# Editing a minibinder against a Chitinophaga DinB family protein

Target, a DinB family protein from Chitinophaga: MEADIRIAADSAISEMAGLLASCSQQQANQVPFAGSWTAAQVAEHIRMSVGGCVELLQGGAKPTTDRAPDAKVEDVKVFLNFDIKMQSPDFILPEDKEYDKDALVKEMENIRRGLNGALGGKDLTETLTDFDFPFLGQMTRLEVLHFATYHTLRHSHQLKKIIKTLRGVEV

Starting minibinder: NLVDEIIEALKKKFKEPDEFQLKLMDSFGKMYQDEDEENLKEMLDFVKGGSLEALEELGKKGNKKLKSFYFFILLLMDQ

The predicted pose of the binder on its target:
Amino acid sequence: MEADIRIAADSAISEMAGLLASCSQQQANQVPFAGSWTAAQVAEHIRMSVGGCVELLQGGAKPTTDRAPDAKVEDVKVFLNFDIKMQSPDFILPEDKEYDKDALVKEMENIRRGLNGALGGKDLTETLTDFDFPFLGQMTRLEVLHFATYHTLRHSHQLKKIIKTLRGVEV
Amino acid sequence: NLVDEIIEALKKKFKEPDEFQLKLMDSFGKMYQDEDEENLKEMLDFVKGGSLEALEELGKKGNKKLKSFYFFILLLMDQ
Repeated sequence: MEADIRIAADSAISEMAGLLASCSQQQANQVPFAGSWTAAQVAEHIRMSVGGCVELLQGGAKPTTDRAPDAKVEDVKVFLNFDIKMQSPDFILPEDKEYDKDALVKEMENIRRGLNGALGGKDLTETLTDFDFPFLGQMTRLEVLHFATYHTLRHSHQLKKIIKTLRGVEV
Repeated sequence: NLVDEIIEALKKKFKEPDEFQLKLMDSFGKMYQDEDEENLKEMLDFVKGGSLEALEELGKKGNKKLKSFYFFILLLMDQ
């Protein structure tokens, strides 16, 4: 379980990096259809969210004594699958900025290395104390890794759809 | 109060918040009721005129409540 989620997280980020790398600079910044994020915007969202998880994994932690260390994993899955895709709020307008695709790919690889480094020698069952996730509250490192993995995989599915649309391939 | 002002400002950024967005905003309200006024003012300033770059700067400050806000905003974008 713990070793498997480390591998799954690494594989998920690697997959997204590969998908983004398969796009040209123009394709990565092209809106595929009205109301959609671009490939670069999807990748930027993951860079911010999963990159943030890397920082949290290095923060303060305590032994988990009030529950099983994976008790919130199912809640994480439900939370991340509860919603239908929505448009960004007006004050967050990702399509107003052109992203450097190669730099984003490099940032995905940096996140992979940061994630692996953050977990070295640390007890995944400990509860991180420096952050409360909305709805989920404080989570263990194990639970944060599940969050990062499922969040990345959901957006890789979105990214595959974007790429297929840009290339004219129908599902 | 400042929490209510933040939630009001967020609601104005959405044309029609869905049930999940409203639940997420309610969770924010409960989580921050006793939060430091200075932190709440920074959150409000972001909501009124912030960008993704400004959001990233807030998250980098290392403050627990600003990091929670950072993820809250990212989840609102996603959800």

All structures and binding effects described here are computed predictions, and none is a measurement.

## Step 1: L55A

L55A is predicted to bind far more loosely than the starting design. The binder's Leu55, in helix 4, rests against target Met48. With alanine, no reliable binding arrangement emerges, which suggests that a methyl group is too short to maintain this hydrophobic contact. The starting design remains the current lead.

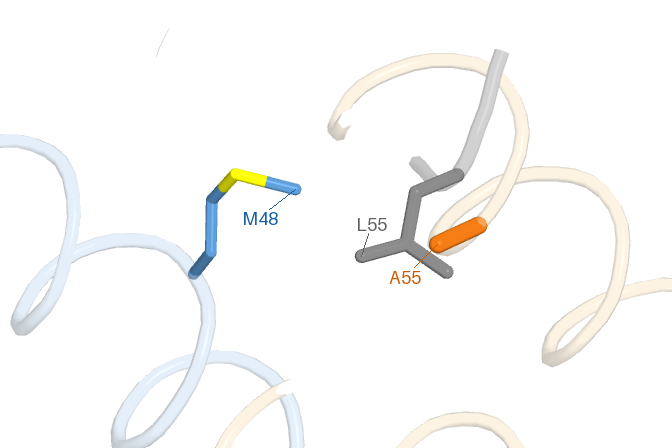
L55A beside target Met48, with the old side chain gray, the new one orange and target residues blue. Here and below, any dashes link polar atoms that lie close in one sampled model; a bond that most other predictions lack is treated as absent in the text.

## Step 2: K13F + Y70L

This variant's modelled grip is looser than before, and its placement is uncertain. In the current lead, Lys13 of helix 1 lies against target Phe91 and shares a backbone hydrogen bond with target Asp90. The binder's Tyr70, in helix 5, touches target Met48 and hydrogen-bonds to its backbone. Leucine has no hydroxyl for that bond, but either edit could be responsible. Both are dropped.

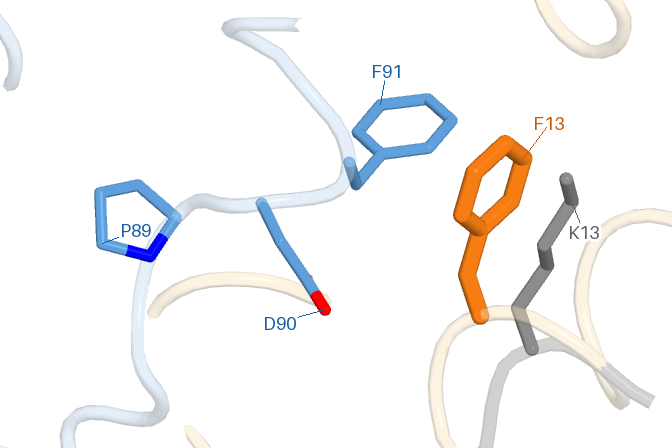
K13F with target Pro89, Asp90 and Phe91.

## Step 3: K23H + E56K

The K23H + E56K variant is expected to lose much of its affinity, and no dependable complex is found. The binder's Lys23, in helix 2, leans on target Phe135. Its Glu56, in helix 4, forms a salt bridge with target Arg47, despite lying near target Glu44. Reversing the charge could turn that bridge into repulsion, although histidine may also fit poorly at 23. Neither edit is kept.

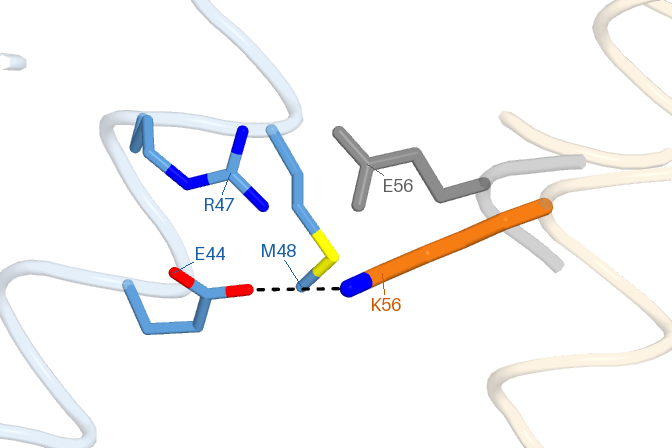
E56K with target Glu44, Arg47 and Met48.

## Step 4: F20E

F20E appears, in the model, to impair binding severely. The binder's Phe20, in helix 2, nestles among target Phe79, Phe82 and Phe135. The glutamate variant cannot be placed with confidence, plausibly because a carboxylate gives up its water among these rings without gaining a polar partner. Phe20 stays.

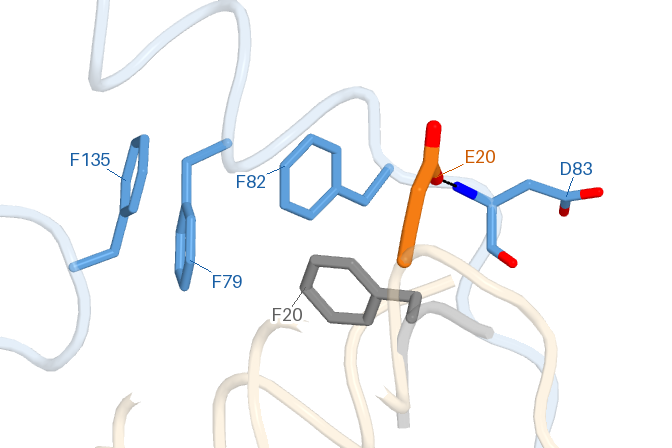
F20E with target Phe79, Phe82, Asp83 and Phe135.

## Step 5: E56D + M77K

This variant shows much poorer predicted binding, with no settled position on the target. Aspartate keeps the charge of the binder's Glu56 but may be too short to reach target Arg47. The binder's Met77, in helix 5, contacts target Trp37 and Ile92, greasy neighbors unlikely to welcome a charged lysine. The two effects cannot be separated, and both edits are discarded.

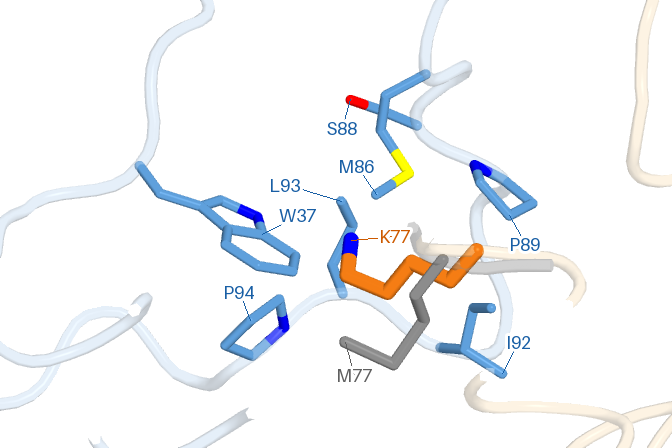
M77K amid target residues including Trp37 and Ile92.

## Step 6: L66F

L66F probably binds more tightly than the current lead, according to the prediction. Neither leucine nor phenylalanine at this helix 5 position makes a lasting target contact. Elsewhere, the binder's Leu52, Ser68 and Ile73 lose contact with target Ile92, Phe131 and Phe91, respectively. The contacts do not explain the gain, though the larger ring might alter the binder's own core. This variant becomes the current lead.

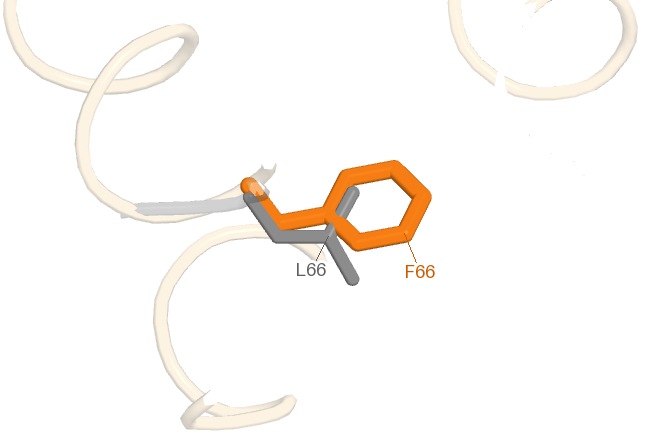
L66F, with no target residue close enough to draw.

## Step 7: Q33K

The Q33K variant's computed grip is about as tight as before. This binder loop position has no stable target contact with either side chain, so the added charge presumably finds no partner. The current lead keeps Gln33.

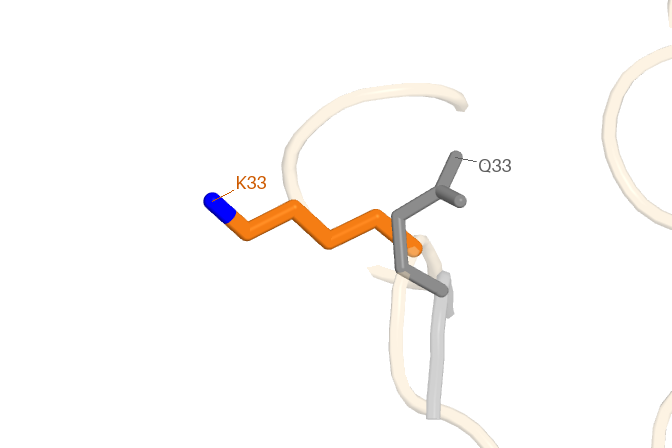
Q33K, with no target residue within drawing range.

## Step 8: K15Y + S27V

This variant is predicted to lose a great deal of affinity. Binder loop position 15 stays clear of the target as lysine or tyrosine. The binder's Ser27, in helix 2, touches target Phe135 and hydrogen-bonds to its backbone, whereas valine does neither. The binder's Met31 and Ser68 also lose their hold on target Asp132, and gains such as a salt bridge from binder Lys67 to target Glu55 evidently do not compensate. Losing the serine is the likelier cause, though it is not tested alone. Both edits are dropped.

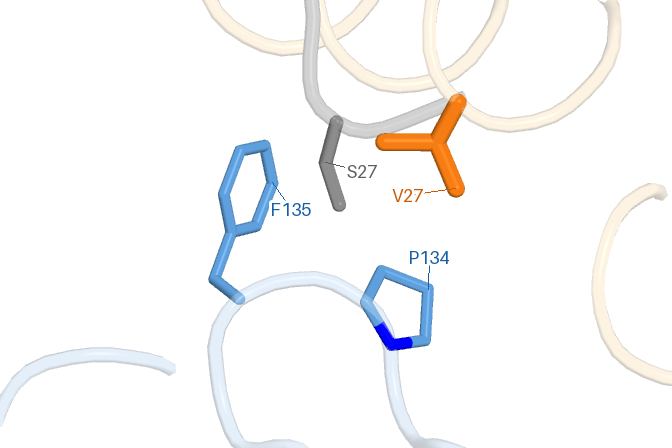
S27V with target Pro134 and Phe135.

## Step 9: F14R + S68D

F14R + S68D appears to weaken the modelled binding. The binder's loop residue Phe14 has no persistent target contact in the current lead, and arginine only grazes target Pro89. The binder's Ser68, in helix 5, hydrogen-bonds to the backbone of target Asp132. Aspartate loses that bond and lies against target Phe131 instead, perhaps because a carboxylate suits this acidic loop poorly. The binder's Ser27 also loses its bond to target Phe135. Blame cannot be assigned to either edit alone, and neither is kept.

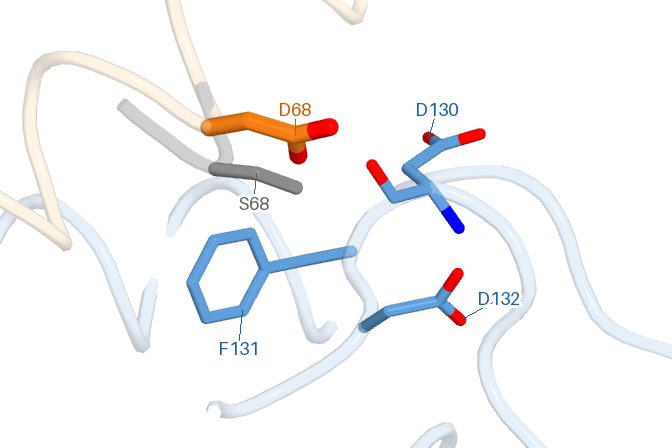
S68D with target Asp130, Phe131 and Asp132.

## Step 10: S27T + L55I

This variant shows far poorer computed binding and yields no trustworthy complex. Threonine retains the hydroxyl that binder Ser27 offers the backbone of target Phe135, and isoleucine is as hydrophobic as binder Leu55, which now only brushes target Met48. Both replacements, however, branch next to the backbone, which can strain a helix or crowd its neighbors. Together with steps 1 and 8, this suggests that shape matters at one or both sites. The current lead stands.

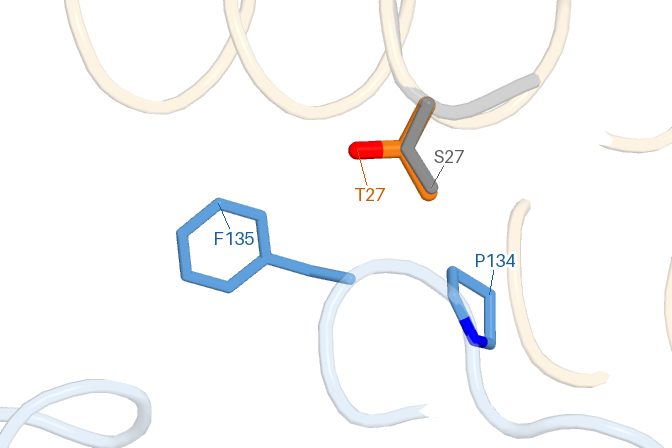
S27T with target Pro134 and Phe135, the variant laid onto the earlier design's pose.

## Step 11: L10F + L52R

The prediction flags L10F + L52R as probably much looser than the current lead. In binder helix 1, Phe10 gains a contact with target Phe91. In helix 4, Leu52 touches target Met48 and Pro94, while arginine leaves Met48 and lies along Pro94 and Glu95 without forming a salt bridge. The binder's Leu74 and Met77 also lose target His45 and Trp37, respectively. Either larger side chain may be displacing the binder, and both are discarded.

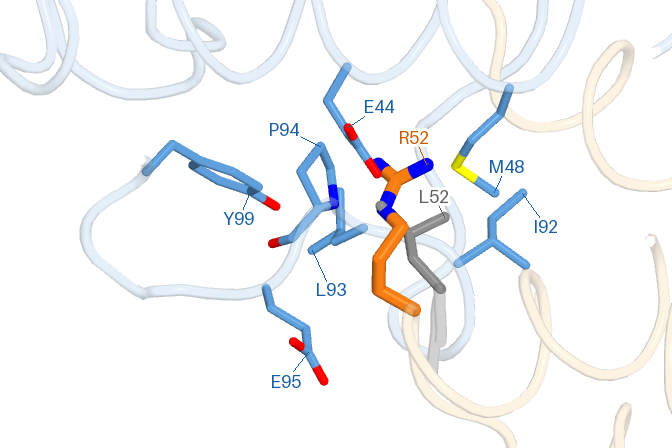
L52R amid target residues including Met48, Pro94 and Glu95.

## Step 12: K23N + Y70H

This variant's predicted grip is far looser, and its position is unresolved. The binder's Lys23 only skims target Phe135 in the current lead, while Tyr70 still touches target Met48 and bonds to its backbone. Histidine can form hydrogen bonds but lacks tyrosine's reach. That would fit step 2, although both positions change only in pairs and Lys23 may matter too. Neither edit is carried forward.

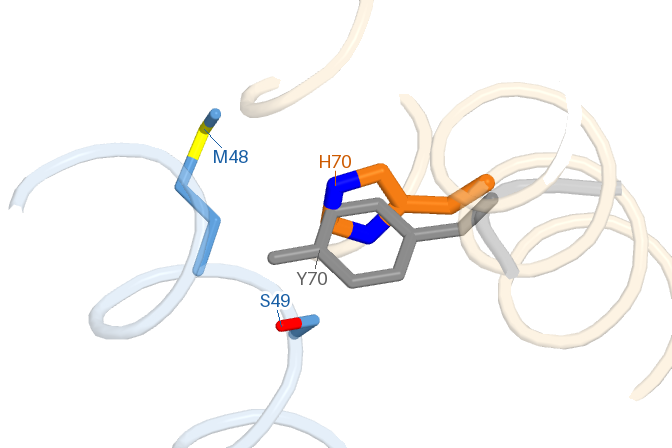
Y70H with target Met48 and Ser49.

## Step 13: A9I + L52S

The A9I + L52S variant is expected to gain affinity. Position 9, in binder helix 1, makes no regular target contact before or after. The binder's Ser52 gives up leucine's contact with target Pro94, keeps Met48, and hydrogen-bonds to target Glu95 through both backbone and side chain. The binder's Gln79 also gains a bond to the backbone of target Gly35, while Met77 loses target Trp37. A small polar residue may suit position 52 better than leucine or arginine, though Ile9 could contribute through the fold. The pair enters the current lead.

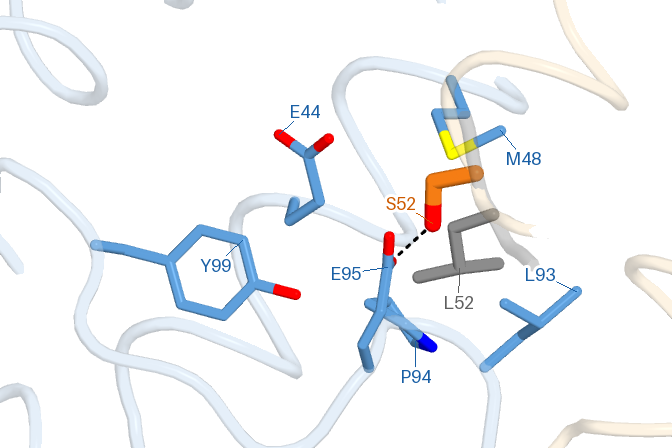
L52S amid target residues including Met48, Pro94 and Glu95.

## Step 14: E38K

E38K appears to have essentially no effect on predicted binding. This position in binder helix 3 engages no target residue with either charge, and a contact lost between binder Leu10 and target Phe91 carries no evident cost. Glu38 stays.

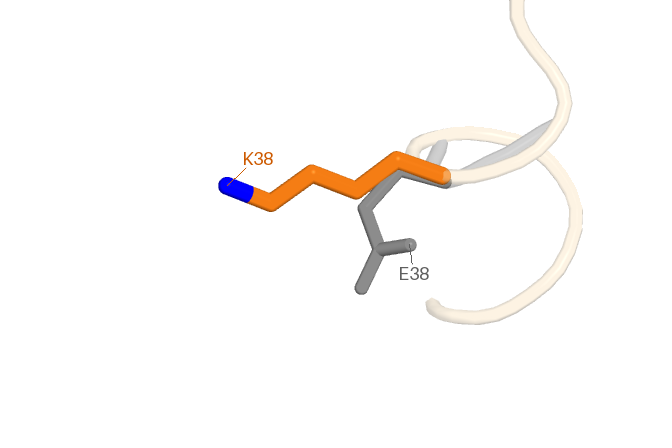
E38K, with no target residue near enough to draw.

## Step 15: D18S + E57K

This variant shows better predicted binding. The binder's loop residue Asp18 lightly touches target Ile84 and Lys85, and serine just reaches target Asp83 and Lys85. Position 57, in binder helix 4, has no consistent target contact either way. Elsewhere, binder Asp78 gains a hydrogen bond to target His45, while binder Leu74 loses its contact there. Removing negative charge might ease the approach to nearby target acids, but the contacts give no clear explanation. Both edits are kept.

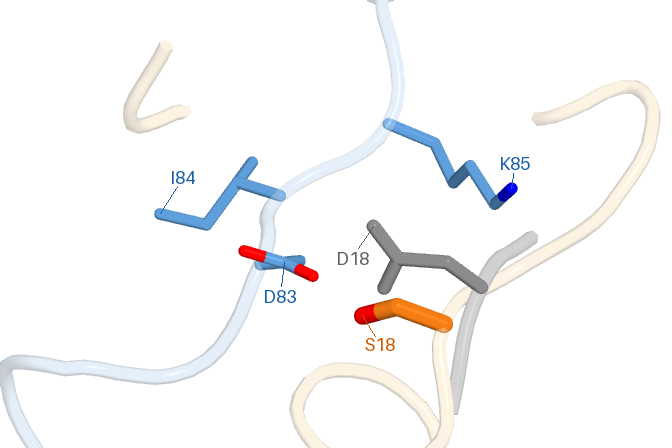
D18S with target Asp83, Ile84 and Lys85.

## The final design

The best design overall carries A9I + D18S + L52S + E57K + L66F. It is predicted to bind far better than the starting design, with a confidently modelled interface.

Final sequence: NLVDEIIEILKKKFKEPSEFQLKLMDSFGKMYQDEDEENLKEMLDFVKGGSSEALEKLGKKGNKKFKSFYFFILLLMDQ

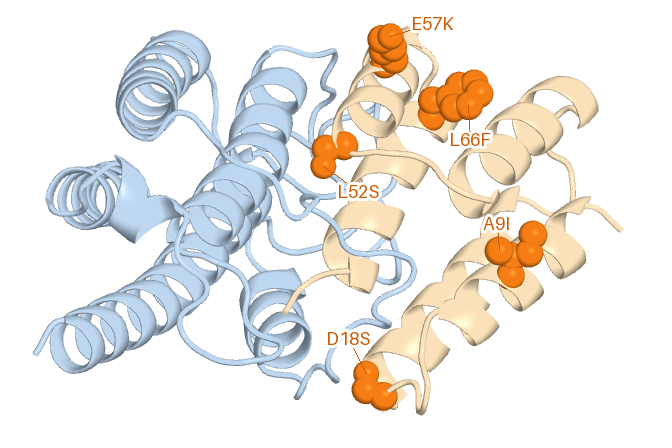
The final complex, with the target pale blue, the binder pale orange and side chains that differ from the start as orange spheres.

## What this target wants from a binder

The predictions favor hydrophobic side chains on the target's aromatic patches and around its Met48. The clearest evidence comes from single edits: binder Phe20 belongs beside target Phe79 and Phe82, and binder Leu55 beside Met48. Helix 5 adds Phe71, Phe72, Leu74 and Leu75, which cover a surface including target Ser49, Phe131, Pro134 and Phe147, though these positions are never varied.

Polar contacts seem to need the right size and reach. The models favor binder serines at 27 and 68 for the backbones of target Phe135 and Asp132, Ser52 for target Glu95, Tyr70 for the backbone of target Met48, and Glu56 for target Arg47. These preferences rest on paired edits and are less certain. The binder's Asp78, also never varied, bonds to target His45, Arg154 and His155.

The predictions disfavor an acid at binder position 20 and truncation at 55. More tentatively, they disfavor branching at 27, arginine at 52, aspartate at 68 and lysine at 56 or 77. Away from the interface, the charge edits at 33 and 38 change little, but phenylalanine at 66 is favored without any steady target contact of its own.